The surface covered by this binder is mostly helical, with aromatic and aliphatic side chains lying among arginines and an aspartate. It belongs to a toxin from the Rhizobium/Agrobacterium group, and the binder is an 86-residue minibinder. Nothing here was made or tested: structures and outcomes alike are computed.

Target sequence: MNFWKKCIANMSGEAKGYKLAPRARRDLAEIWRYTFETWSLAQADAYYGDIISTVQAIASGRKRGKPIDQIHQGYLTCSCGSHWIVYRQRGAQVVIIRILHQRMNLSRHL

Starting binder sequence: SPQEEDLAELIEVLAALKKEAAVMTDDDQNFFNMARRVGAVIEGAQELEDEAESESLRVRSRALKGEAKSLMDYVLREFYKADANQ

The predicted pose of the binder on its target:
């Protein structure tokens, strides 16, 4: 069966304990489009899923990032693939600030 | 034929996606679910174009791919607009 036949079906959303800040939404869209255009729909779908699974693990407390207070007080990072997920805790909610390629300098991009 | 059936399915899917995009909410999960499905139409149309058994099928597959790429551009543009309203 062709992969696209699996991908045309609608997928239901789930409740989430996180929010994507405006810049993180843009980062994720750019990552998705780049992956789709450079590699494939299958690669874009899988990597998006990996990022979302990592974010959900952070929101549920299953995963905790490393503080980077020396760069930006209150921010934490967690790796996923070739990217850092930069976030902070806002009460009971996790806010994803940026999703930056690991070759990028965090102090210049935060 | 199997290729004609696949083309017909992709056309119906794209028509439905156009309607969904017109009323799409500002939720990030809706944007990526939409982009993924439009991307599926683009990829399916590309495969049909590459493997087309007839020139008629190839031309229609190429046209569908162009139409789906236009929708992808629209979907991503709306996502960026929603971001700008923050």
């Amino acid at each position: 069966m062709n992969f696209w036949k699996k991908c045309i079906a609608n997928m239901s959303g789930e409740a989430k304990g996180y929010k994507l800040a405006p810049r993180a939404r843009r980062d994720l869209a750019e990552i998705w489009r780049y992956t789709f255009e450079t590699w494939s729909l299958a690669q874009a779908d899988a990597y998006y899923g990996d990022i979302i699974s990592t974010v959900q693990a952070i929101a549920s407390g299953r995963k905790r990032g490393k503080p980077i207070d020396q760069i930006h007080q209150g921010y934490l990072t967690c790796s996923c693939g070739s990217h850092w997920i930069v976030y902070r805790q806002r009460g009971a909610q996790v806010v994803i600030i940026r999703i930056l390629h690991q070759r990028m300098n965090l102090s210049r991009h935060l | 034929s199997p290729q004609e059936e696949d083309l017909a399915e992709l056309i119906e899917v794209l028509a439905a996606l156009k309607k969904e995009a017109a009323v799409m909410t500002d939720d990030d999960q809706n944007f990526f679910n939409m982009a993924r499905r439009v991307g599926a139409v683009i990829e399916g149309a590309q495969e049909l174009e590459d493997e087309a058994e007839s020139e008629s099928l190839r031309v229609r597959s190429r046209a569908l791919k162009g139409e789906a790429k236009s929708l992808m551009d629209y979907v991503l543009r709306e996502f960026y607009k929603a971001d700008a309203n923050q």

In the starting model, binder helices 2 and 3 lie across the target from P22 to Y48. Helix 2 also reaches the target's N-terminal segment, where helix 1 meets target W4, K5 and I8. Each design is made from, and compared with, the best design so far, and a swap is carried forward only if it ranks better.

Q: How would binding to the target shift if the binder took on F31E?

A: It would probably weaken. In helix 2, F31 has no steady target contact, and the glutamate only grazes target R25. Binder D26 and D28 lose their salt bridges to target R25 and K16, although some new packing appears elsewhere. The cost seems indirect, perhaps because the ring helps position its neighbors.

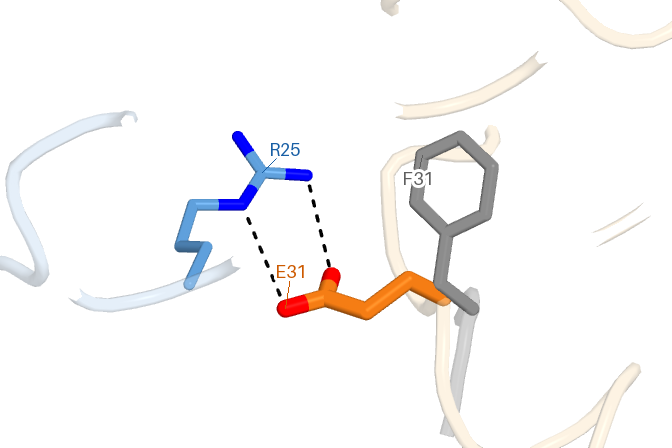
F31E near target R25, with the old side chain gray, the new one orange and target residues blue. Throughout, dashed lines are the polar contacts of just the one model drawn; the text goes by what most predictions agree on, which may be fewer bonds.

Q: Should I expect D6Y to boost binding?

A: No, expect little change. D6, in helix 1, rests against target W4 and pairs with K5, whereas the tyrosine finds no lasting partner. Helix 1 also loses its other packing on target W4 and I8, which suggests that these contacts contribute little.

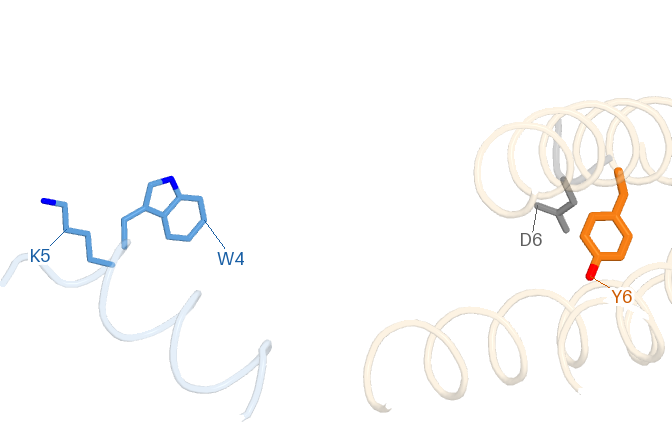
D6Y with target W4 and K5.

Q: Imagine a binder that differs from the best design so far only by D26M. How would its affinity compare?

A: Predicted affinity is comparable. This loop position gives up a salt bridge to target R25, which the methionine merely brushes. Binder D28 pairs with that arginine instead, and may make up for the loss.

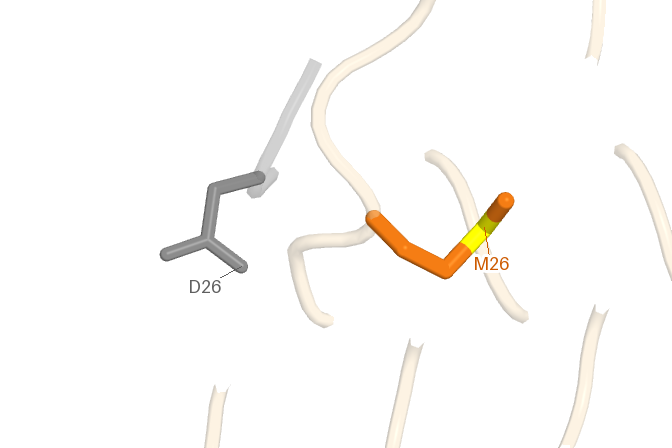
D26M, with the old binder laid onto the new pose.

Q: Does binding rise after G39N?

A: No, it is predicted to fall steeply. G39, in helix 2, lies just within reach of target F36 and L41, and with asparagine there the binder cannot be placed reliably. Glycine has no side chain, so a likely reading is that the helix passes too close to the target to fit this one.

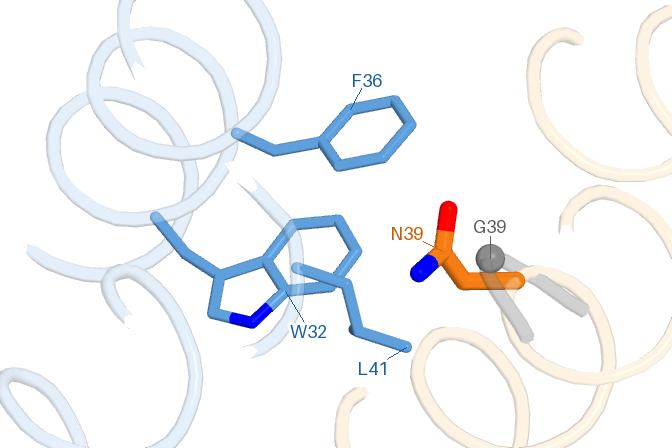
G39N with target W32, F36 and L41.

Q: How would binding shift with D28H?

A: It would probably hold level. D28, early in helix 2, forms a salt bridge with target K16 and touches L20 and R25. Histidine instead hydrogen-bonds to target Y18 and Y48 and lies against Y18 and L20, apparently an even trade.

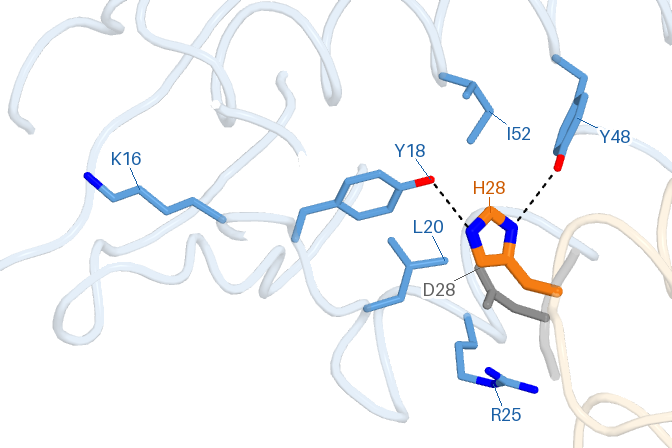
D28H among target K16, Y18, L20, R25 and Y48.

Q: Should I expect E43R to strengthen binding?

A: No, expect a large decline. E43, in helix 2, sits against target L41 and hydrogen-bonds to its backbone, while the arginine design has no dependable binding mode. A carboxylate can accept a hydrogen bond from an exposed backbone NH at the start of a helix, where target L41 lies. Arginine cannot, which may explain the drop.

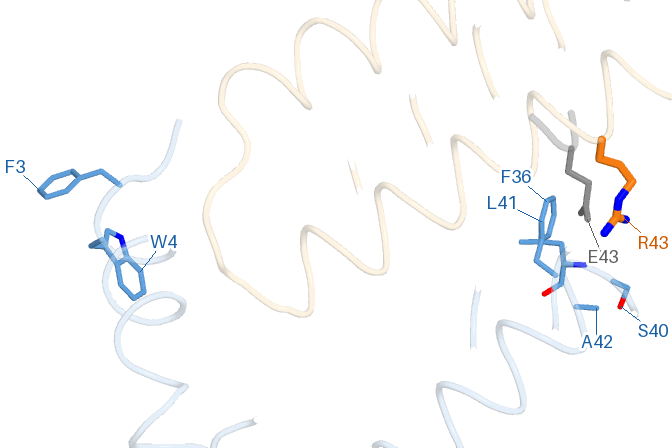
E43R with target W4, F36, S40 and L41.

Q: Suppose the only difference is R36M. How would affinity compare?

A: Predicted affinity is lower. From the middle of helix 2, R36 forms a salt bridge with target D45, hydrogen-bonds to the backbone of C7 and A9, and touches C7 and M11. Methionine lies against target W32 and D45, but that packing seems a poor substitute for the polar bonds.

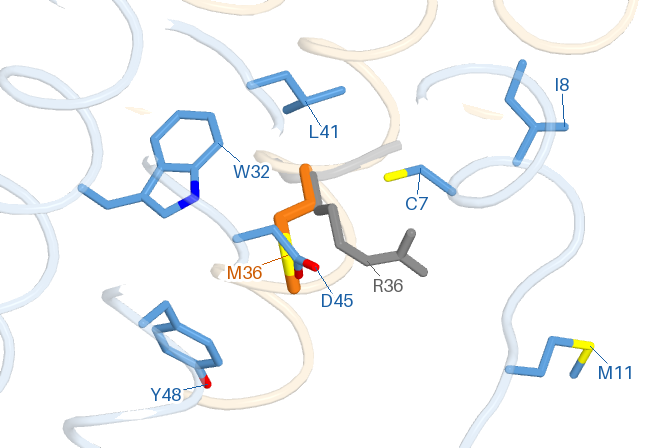
R36M with target C7, M11, W32 and D45.

Q: Does binding rise after R36E?

A: No, it falls in the model. The glutamate puts a negative charge beside target D45, the arginine's former partner. The binder shifts, and helix 1 loses contacts with target W4, K5 and I8. Since neutral and acidic replacements both do worse, position 36 appears to need its positive charge.

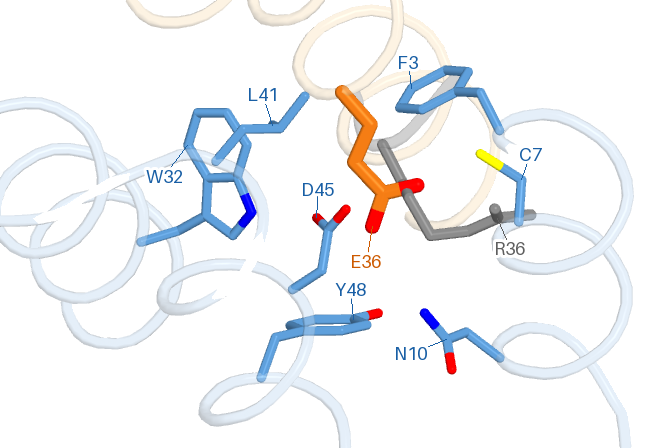
R36E with target C7, W32, L41 and D45.

Q: How would binding shift if the binder took on L76E?

A: It would probably strengthen. L76, in helix 3, leans on target R33. Glutamate keeps that contact and adds a salt bridge, plausibly because its methylenes can lie along the arginine while its carboxylate meets the charged tip. Although binder D26 loses its pairing with target R25, this becomes the best design so far, and L76E is carried forward.

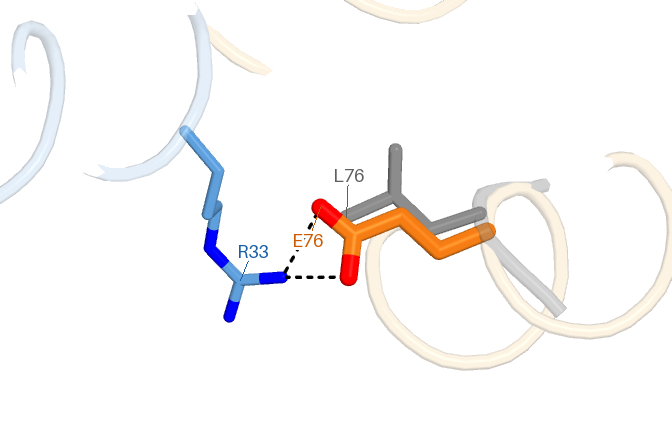
L76E with target R33.

Q: Should I expect a boost from D28E?

A: No, expect about the same binding. The longer acid preserves the salt bridge to target K16 and the contact with L20, losing only the packing against R25. The site seems to have room for the extra methylene but no use for it.

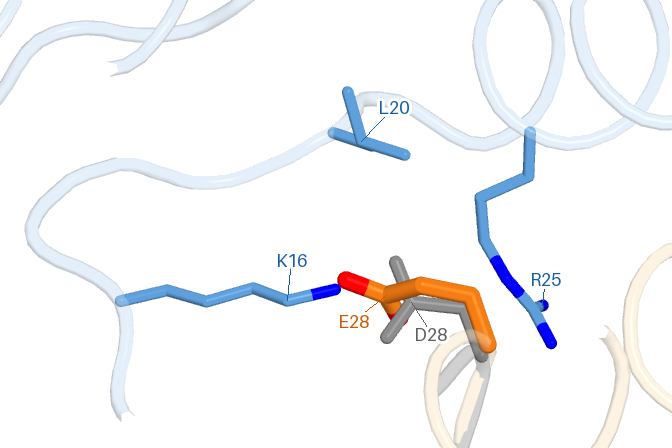
D28E with target K16, L20 and R25.

Q: Imagine the best design so far with A40I as its only change. How would its affinity compare?

A: Predicted affinity is much lower. A40, in helix 2, nestles among target W4, C7 and I8, of which isoleucine retains only W4. Binder Q29 loses its hydrogen bond to the backbone of target E14, and binder N33 loses those to target N10 and M11. The bulky, branched side chain probably pushes this stretch of the target away.

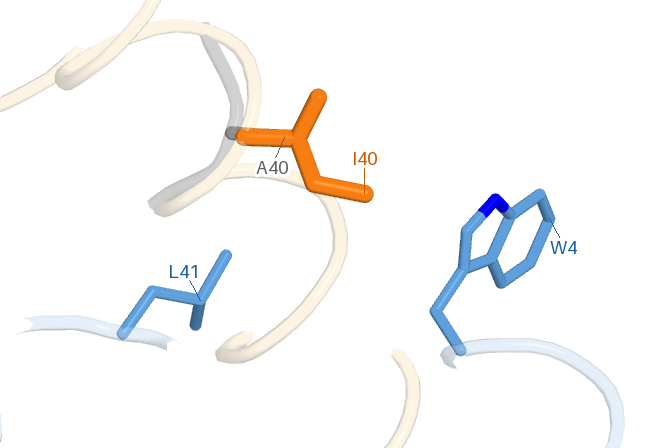
A40I with target W4 and L41, the old binder laid onto the new pose.

Q: Does binding go up with F79I?

A: No, it is predicted to drop sharply. In helix 3, F79 spans target R25 and A29, while isoleucine reaches only A29. Helix 2 suffers too, as binder F31 leaves target A29 and binder F32 leaves target W32. The broad ring may help seat both helices.

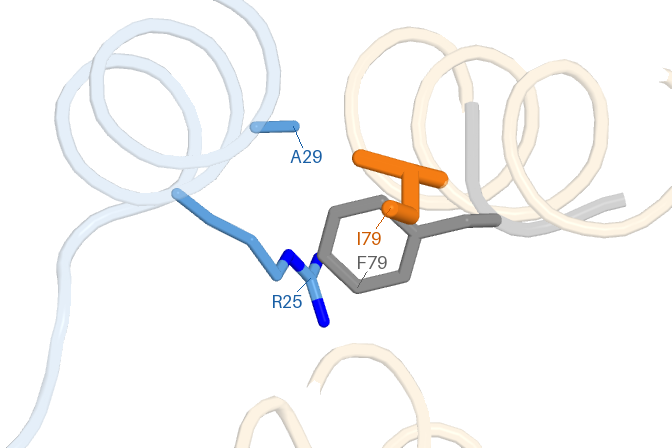
F79I with target R25 and A29.

Q: How would binding respond to L10V?

A: It would likely weaken. L10, in helix 1, touches target W4, and the shorter valine holds no steady contact. The binder shifts and sheds other helix 1 contacts. D6Y loses similar contacts without penalty, so they do not explain this result; valine's poorer fit in helices may play a part.

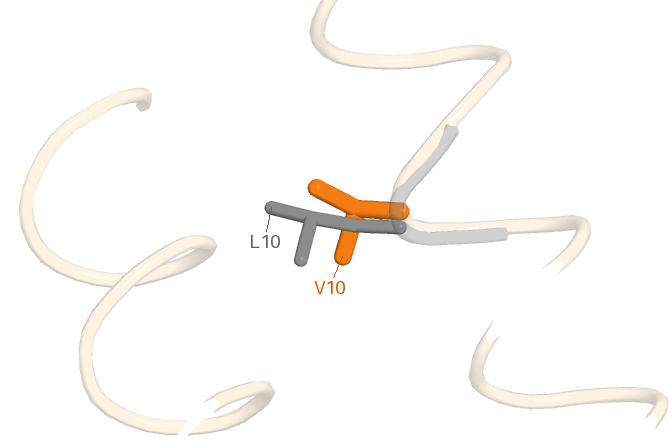
L10V, with the old binder laid onto the new pose.

Q: Should I expect D83I to boost binding?

A: Yes, a boost is likely. D83, late in helix 3, touches target P22 and forms a salt bridge with R26. Isoleucine lies across target P22, R25 and R26, where the proline ring and arginine stems plausibly offer a nonpolar shelf. The binder shifts, pairing its D28 with target R25 and giving up helix 1 contacts with target W4 and K5. D83I joins L76E in the best design so far.

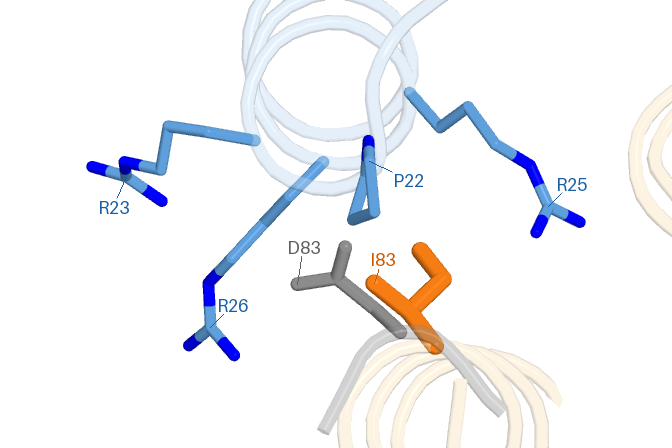
D83I with target P22, R23, R25 and R26.

Q: Picture that design altered only by D28M. How would its affinity compare?

A: Expect lower affinity. Binder D28 now forms a salt bridge with target R25, and methionine replaces it with packing against target R25, L28 and A29. Histidine and glutamate are tolerated here in earlier designs, so the position may need a polar partner more than one particular side chain.

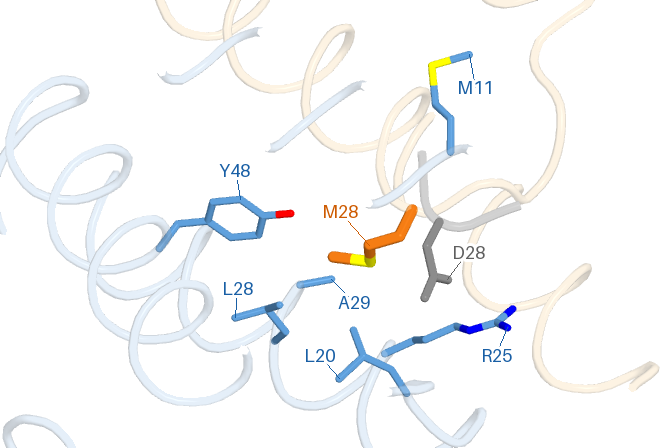
D28M with target R25, L28 and A29.

Q: Does binding rise after Y80D?

A: No, computed binding falls a long way. Y80, in helix 3, covers target R26 and A29, whereas aspartate hardly reaches R26. The acid makes no salt bridge in return for the lost ring, presumably because it is too short.

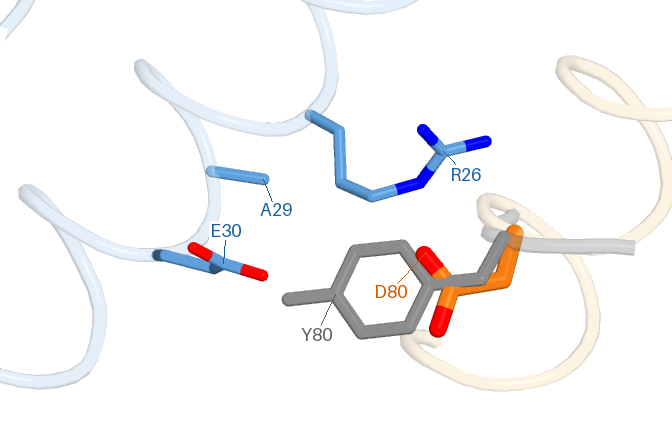
Y80D with target R26, A29 and E30.

Q: How would binding shift if the binder took on Y74F?

A: It would probably stay where it is. Neither ring makes lasting contact with the target from this helix 3 position, so removing the hydroxyl has little to act on. Binder D26 gains a backbone hydrogen bond to target R25, with no evident benefit.

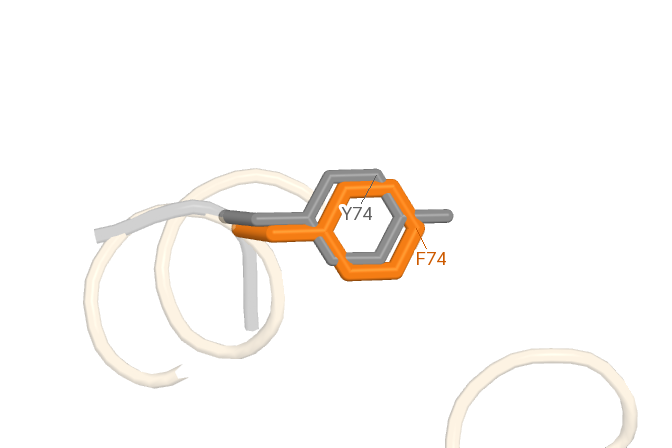
Y74F on the binder.

Q: Should I expect F31V to improve binding?

A: No, expect a steep decline. In the best design so far, F31 rests on target A29, and with valine the model finds no convincing placement for the binder. Taken with F31E, this suggests that the large ring matters, and that being nonpolar is not enough.

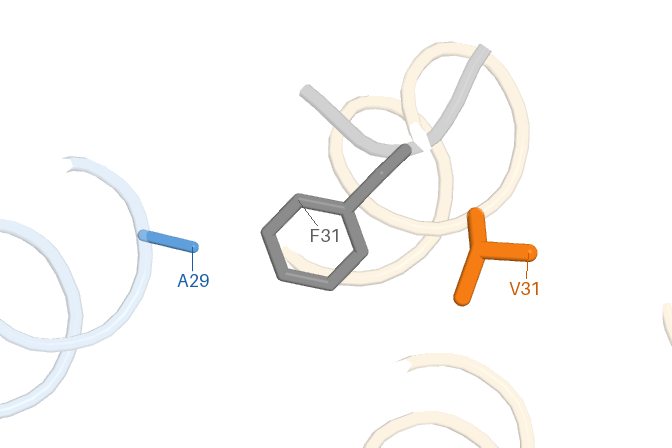
F31V with target A29.

Q: Imagine a version that differs only by F32Y. How would its affinity compare?

A: Predicted affinity is higher. F32, in helix 2, sits among target L28, A29, W32 and Y48. Tyrosine keeps all but the L28 contact and hydrogen-bonds to the backbone of target A29, while binder M72 gains contact with target F36. The hydroxyl probably anchors a ring that already fits well. F32Y is kept.

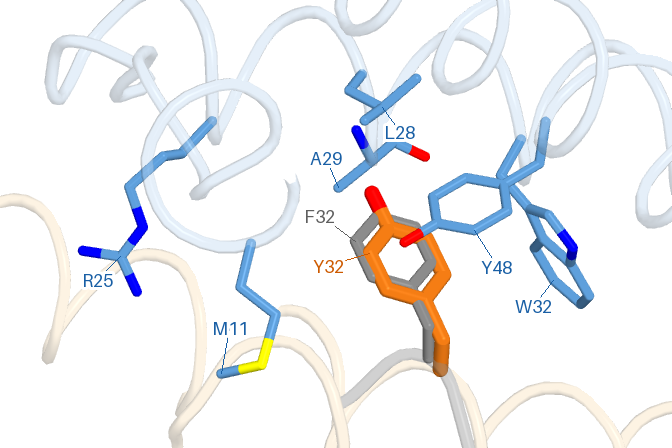
F32Y with target L28, A29, W32 and Y48.

The best design overall carries F32Y/L76E/D83I. It ranks far above the start in predicted binding, and its interface is modelled with confidence.

Final binder sequence: SPQEEDLAELIEVLAALKKEAAVMTDDDQNFYNMARRVGAVIEGAQELEDEAESESLRVRSRALKGEAKSLMDYVEREFYKAIANQ

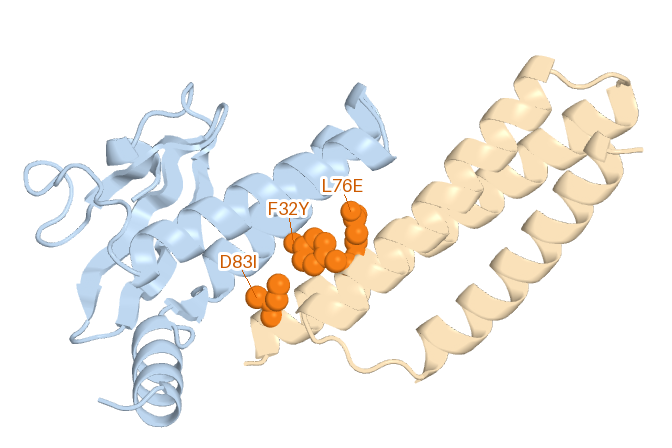
The final complex, with the target pale blue, the binder pale orange and the side chains that differ from the start as orange spheres.

The predictions favor a binder that holds this target through helices 2 and 3, with no steady contact from helix 1. Around target A29 they favor aromatic side chains at binder positions 31, 32, 79 and 80, with tyrosine at 32 to bond to the target backbone. A nonpolar isoleucine at binder 83 suits target P22 and the stems of R25 and R26.

Charges are favored where they reach a definite partner: binder R36 with target D45, binder E76 with target R33, and binder E43 with the backbone of target L41. Binder position 28 accepts several polar side chains, while glycine at 39 and alanine at 40 are best left small. The changes to avoid are added bulk at 39 or 40, loss of the ring at 31, 79 or 80, loss of the positive charge at 36, charge reversal at 43, methionine at 28 and valine at 10.